Student: A small serine sits among the leucines and isoleucines of this helical site on an aminoacyl tRNA synthase complex protein. How does our 81-residue minibinder meet it?

Target: MRIIKAIRNAKRLEKENAELRKAIEEALQDLQDTECPLGVRALSASIRLERALEKDSEELQLNRIQKK

Starting binder: SAEERRERLAERAQALGADSSRLVDRLQRLAEEGDESPRRGREGRELLDLLEEDPEAFERRVMELAKERLREAWRRADANQ

Folding the sequences together gives this model.
Amino acid sequence: MRIIKAIRNAKRLEKENAELRKAIEEALQDLQDTECPLGVRALSASIRLERALEKDSEELQLNRIQKK
Amino acid sequence: SAEERRERLAERAQALGADSSRLVDRLQRLAEEGDESPRRGREGRELLDLLEEDPEAFERRVMELAKERLREAWRRADANQ
């Protein structure tokens, strides 16, 4: 059992989870910004979320390089 | 022809009430990322085509993308341990 590896993974996941939550909060703020038209708000939120999801997926791909 | 297309795109963006220069530039940058991310490049090109052809459909499509991506980000944040 690799307790040290599990601790490292948990700390990394907590940081990644915080980044996802921040992206969600910022995207919701984009959508609620009534000074911009809906299409601009939706595009901005969509791009912000896609960037965050892609970064999260890249971490998964790096973990797959560690052969199992 | 490229200049005429940019003018049409700017008119379509202005019809949606958007800052036409900022919106079109952002979509063009997304389309140019095709070498680094074929998915993002294709998305950018498809969105530019849609904006030129049907601005209301463009608006619906970006709203759907935002909803789907928000749901997925929530799902991943919920699933993390």

Tutor: That is target Ser46, which touches binder Ala66 and hydrogen-bonds to binder Arg69. Both belong to helix 4, the binder's main contact surface, with helices 2 and 3 alongside. Every structure and outcome here is a computed prediction, with no laboratory measurement behind it.

Student: Each variant changes the best binder so far, our reference. Is Glu59Val with Ala66Val a better binder than the start?

Tutor: No, it is predicted to be far poorer. In helix 4, Glu59 lies against target Gly39 and Ala66 against target Ser46; with the valines, the binder cannot be placed reliably. Branched side chains may crowd this close approach, though either change could be responsible.

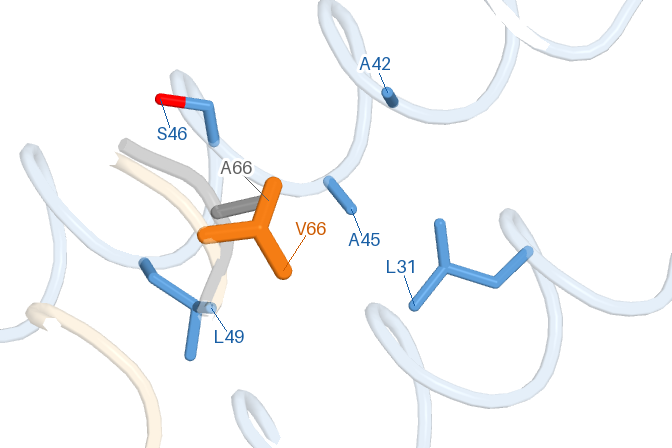
Ala66Val, with the old side chain gray, the new one orange, and target Ala42, Ala45 and Ser46 blue. These views use one predicted model apiece and draw its polar contacts as dashes; a bond that most other predictions lack is treated as absent in the text.

Student: How do Gln14Arg, Arg69Lys and Ala77Ile rate: better, worse or equivalent?

Tutor: Better, by prediction, so this becomes the reference. Lys69 keeps the hydrogen bond to target Ser46 and adds a salt bridge to target Glu50. Ile77 rests against target Asn17, Leu20 and Arg21, which alanine only grazes. Arg14, in helix 1, makes no lasting contact. Both helix 4 changes plausibly help, but neither is isolated.

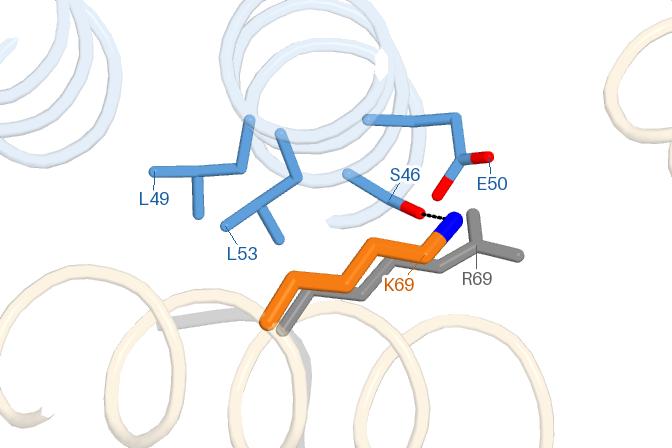
Arg69Lys beside target Ser46, Leu49, Glu50 and Leu53.

Student: Does Glu43Asp with Asn80Ser bind less well?

Tutor: No, it is expected to bind about as well, and the reference stays. In helix 3, Asp43 withdraws from the like charge of target Glu50. Ser80 keeps a hydrogen bond to target Asn17 but loses packing there and against target Leu13. Small effects may cancel.

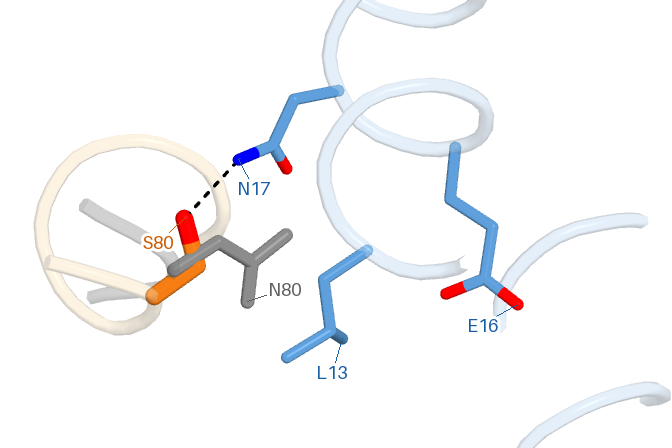
Asn80Ser beside target Leu13, Glu16 and Asn17.

Student: Is the Gly17Ala, Glu72Lys and Gln81Glu variant worth pursuing?

Tutor: No, predicted binding is worse. In the reference, Glu72 touches target Leu53, while loop residues Gly17 and Gln81 only skim the target. The variant has no dependable placement, so contacts cannot identify the cause.

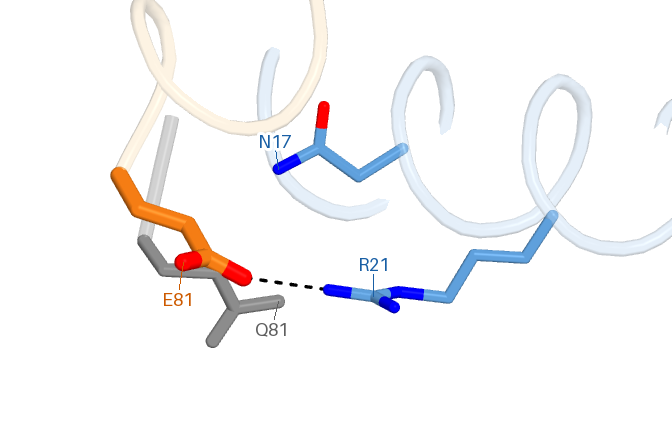
Gln81Glu beside target Asn17 and Arg21.

Student: Do Arg22Glu and Leu65Ile make the binder stick better?

Tutor: Yes, modelled binding improves greatly, and both carry forward. The contacts don't explain it: position 22, in helix 2, has no steady partner before or after, and Ile65 brushes target Ser46 as leucine does. An effect within the binder is possible.

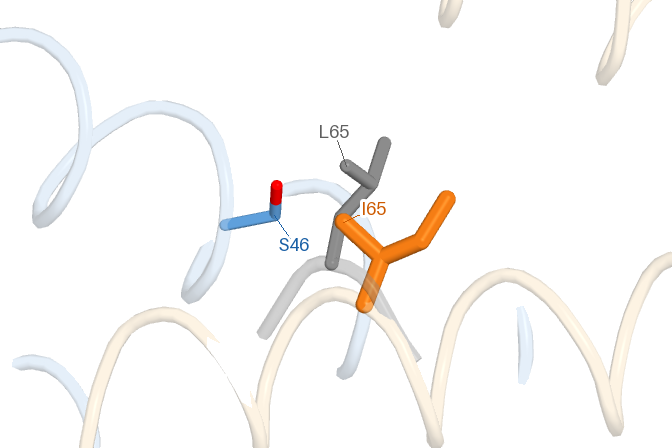
Leu65Ile near target Ser46.

Student: Does Arg14Gln with Trp74Leu outperform the reference?

Tutor: No, they are predicted to perform alike, so neither change is kept. Position 14 still has no stable contact, and Leu74 covers target Ile24 as tryptophan does. The large ring seems dispensable.

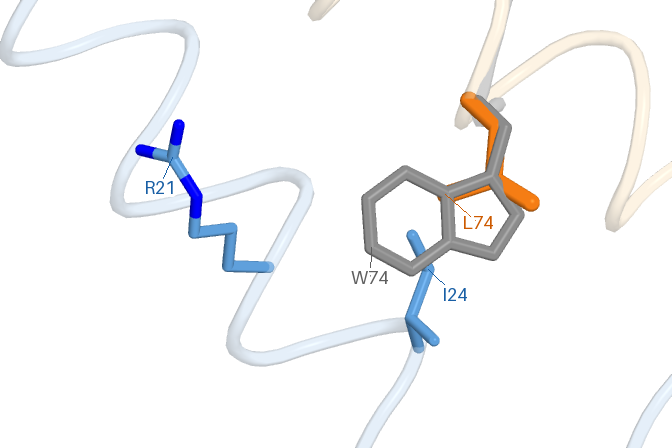
Trp74Leu beside target Arg21 and Ile24.

Student: Is the version with Leu47Glu and Lys69Ala a better binder?

Tutor: No, it is computed to be far poorer, with no reliable bound arrangement. Alanine cannot make Lys69's bonds to target Ser46 and Glu50. Binder Leu47 hardly reaches target Leu43, but a charge there might also disturb the packing of helix 3.

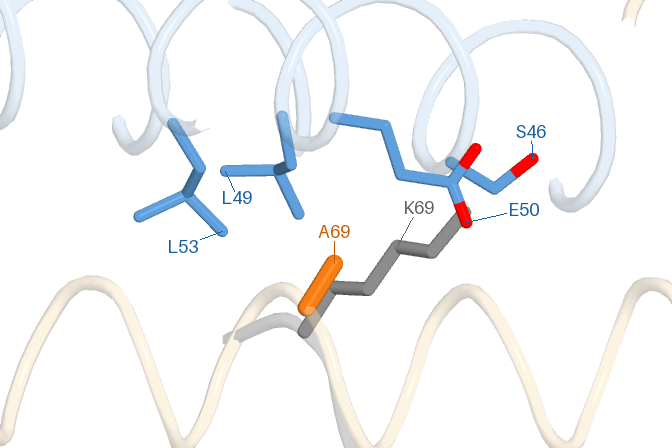
Lys69Ala beside target Ser46, Leu49, Glu50 and Leu53.

Student: Gly17Met with Leu70His: better, worse or equivalent?

Tutor: Far worse in the prediction, which leaves the docking uncertain. Binder Leu70 nestles among target Ile24, Leu28 and Leu49, a greasy patch that probably suits polar histidine poorly. Replacing the flexible loop glycine near target Pro37 may also cost something.

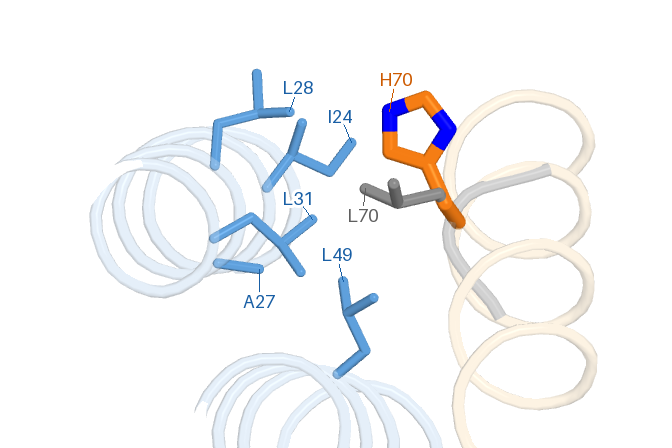
Leu70His among target Ile24, Leu28 and Leu49.

Student: Does Glu59Lys with Asn80Gln bind less well?

Tutor: Yes, far less well by prediction, with no trustworthy placement. In the reference, Glu59 hydrogen-bonds to the backbone of target Gly39, and Asn80 to target Asn17. Lysine's side chain cannot accept a hydrogen bond as glutamate's can, and glutamine may overreach; either could matter.

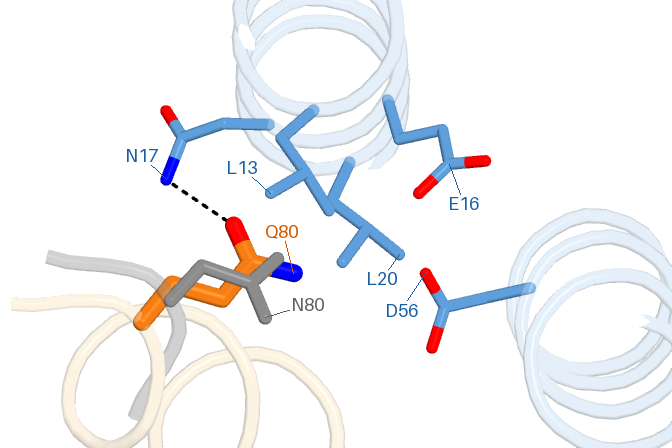
Asn80Gln beside target Leu13, Glu16 and Asn17.

Student: Is Arg45Ile with Pro55Ala worth pursuing?

Tutor: Yes, it is expected to bind better and becomes the reference. Neither position holds a target contact before or after, so the interface offers no explanation. The changes might steady helices 3 and 4, where they respectively sit.

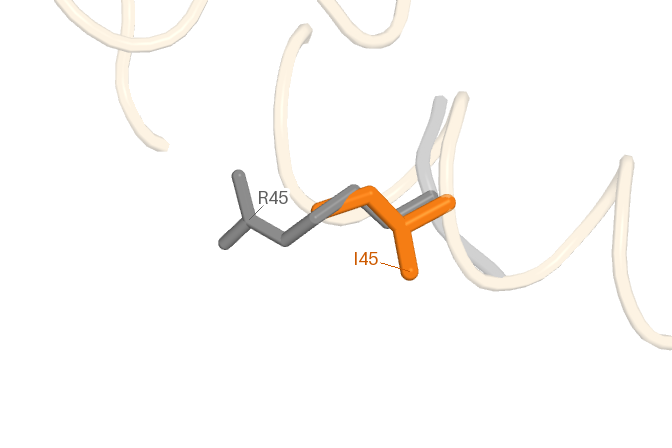
Arg45Ile, with no target residue close enough to draw.

Student: Do Leu27Ile, Val62Thr and Leu70Phe make it stick better?

Tutor: Yes, predicted binding improves, and all three join the reference. Phe70 keeps leucine's partners and also reaches target Ala27 and Leu31, suggesting that the ring fills the hydrophobic patch more fully. Thr62 still meets target Ala42 and Leu43, while Ile27, in helix 2, eases away from that leucine. The gain belongs to the set.

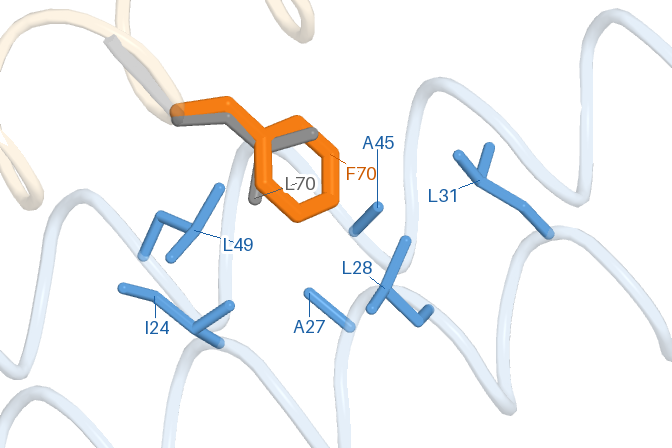
Leu70Phe among target Ile24, Ala27, Leu28, Leu31 and Leu49.

Student: Does Arg40Leu with Lys69Val outperform that reference?

Tutor: No, it is modelled to underperform by a wide margin. Leu40, in helix 3, gains contact with target Ile47 but loses the salt bridge to target Glu54. Val69 loses the bonds to target Ser46 and Glu50. Nonpolar contact seems a poor substitute for charge pairing along this acidic stretch.

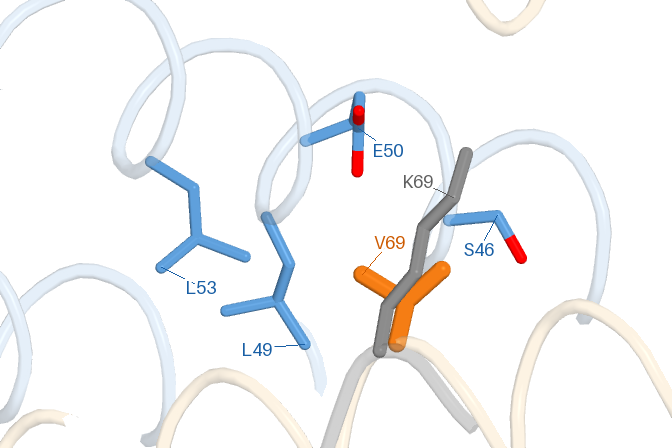
Lys69Val beside target Ser46, Leu49, Glu50 and Leu53.

Student: Is Lys69Trp with Ile77Gln a better binder?

Tutor: No, the prediction is far poorer. Trp69 adds contact with target Leu53 but forfeits lysine's hydrogen bond and salt bridge. Gln77 gains hydrogen bonding to target Asn17 while leaving target Arg21. The new contacts apparently fail to repay the losses.

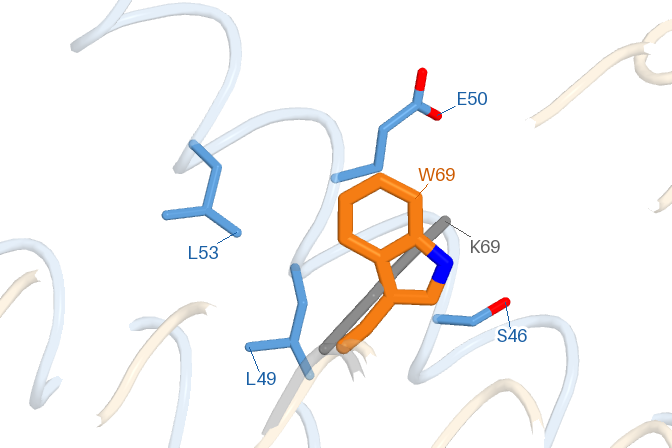
Lys69Trp beside target Ser46, Leu49, Glu50 and Leu53.

Student: How would you rate Arg76His with Asn80Leu: better, worse or equivalent?

Tutor: Worse, as computed. His76 trades arginine's salt bridge to target Glu16 and hydrogen bond to target Ser57 for contacts with target Leu53 and Asp56. Leu80 touches target Glu16 and Asn17 without asparagine's hydrogen bonds. This end of helix 4 probably benefits from those polar links.

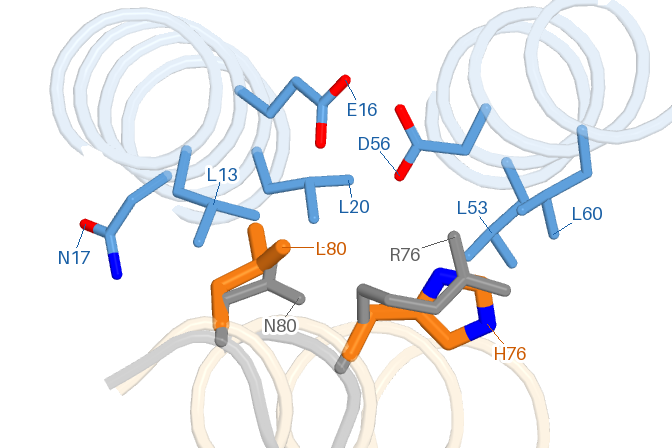
Arg76His and Asn80Leu near target Glu16, Asn17, Leu20 and Asp56.

Student: Does the Leu30Ser, Arg40Lys and Phe58Leu variant bind less well?

Tutor: Yes, it is predicted to bind far less well. Lys40 keeps the salt bridge to target Glu54 and adds one to target Glu50. However, Ser30 loses target Ile47 and Leu58 loses target Gly39, so reduced nonpolar packing is the likelier cause.

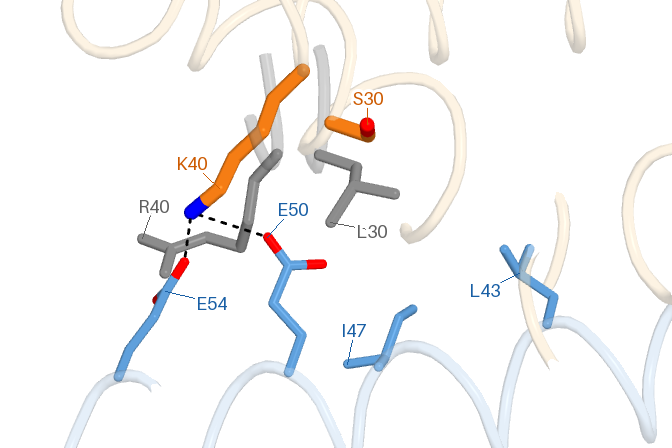
Arg40Lys and Leu30Ser near target Ile47, Glu50 and Glu54.

Student: Are Arg26Trp, Glu43Tyr and Ile77Tyr worth pursuing together?

Tutor: No, expected binding is far worse. Trp26, in helix 2, reaches target Ile47 but drops the hydrogen bond to target Ser44. Tyr43 hydrogen-bonds to target Ser46 while binder Lys69 stops doing so, and Tyr77 loses target Leu20. The bulky rings may displace better interactions.

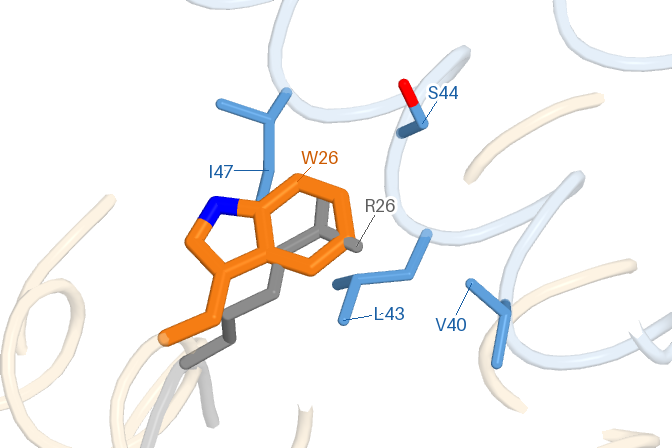
Arg26Trp beside target Leu43, Ser44 and Ile47.

Student: Do Ser37Ala, Ala66Arg and Gln81Tyr make it stick better?

Tutor: No, modelled binding falls sharply, and no convincing complex emerges. Ala37 lacks the hydroxyl available to loop residue Ser37, which hydrogen-bonds to target Glu54. Arginine probably crowds the space Ala66 occupies against target Ser46. Gln81 only grazes the target, so tyrosine's part is unclear.

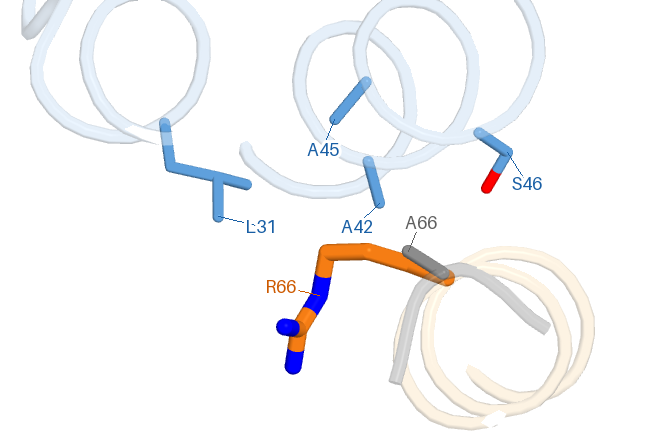
Ala66Arg beside target Leu31, Ala42, Ala45 and Ser46.

Student: Does Ser37Val with Arg76Gln outperform the reference?

Tutor: No, it is predicted to underperform. Val37 loses the hydrogen bond to target Glu54. Gln76 stays against target Leu20 but gives up target Glu16 and Ser57. Either polar loss could contribute.

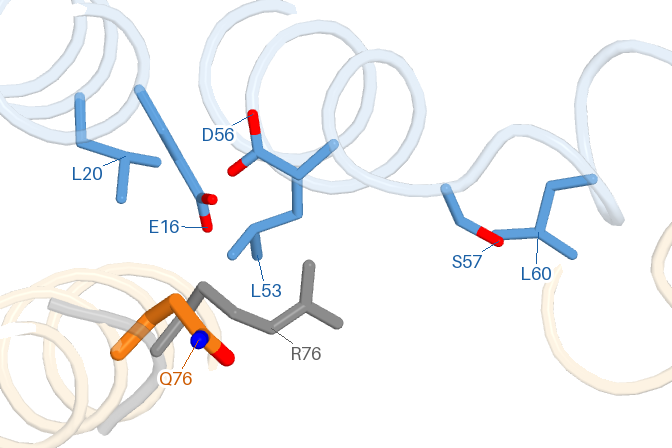
Arg76Gln beside target Glu16, Leu20 and Ser57.

Student: Which design is best overall?

Tutor: The one carrying Gln14Arg, Arg22Glu, Leu27Ile, Arg45Ile, Pro55Ala, Val62Thr, Leu65Ile, Arg69Lys, Leu70Phe and Ala77Ile. It is predicted to bind far better than the start, with a confidently modelled interface.

Final binder: SAEERRERLAERARALGADSSELVDRIQRLAEEGDESPRRGREGIELLDLLEEDAEAFERRTMEIAKEKFREAWRRIDANQ

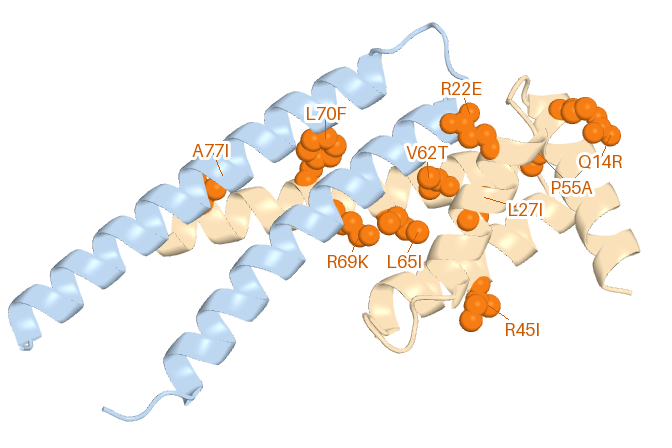
The final complex, with the target pale blue, the binder pale orange and side chains that differ from the start as orange spheres.

Student: So what does this target want from a binder?

Tutor: The predictions favor a long helix with nonpolar side chains facing the target's hydrophobic patches and polar anchors beside them. Since the changes come in groups, each preference is an inference. On the binder, they favor a small Ala66 against target Ser46, and a long, positive side chain at 69, with lysine linking that serine to target Glu50. Phe70 suits the patch around target Ile24 and Leu28, and Ile77 suits target Leu20, while position 74 accepts leucine or tryptophan.

Around that core, they favor binder Glu59 at the backbone of target Gly39, Ser37 and Arg40 at target Glu54, Arg76 at target Glu16, and a short hydrogen-bonding residue at 80. Binder Leu30 and Phe58 supply flanking packing, and positions with little target contact can matter too. The predictions disfavor variants that enlarge 66, remove the charge at 69 or 76, put histidine at 70, or trade polar anchors for hydrophobic bulk.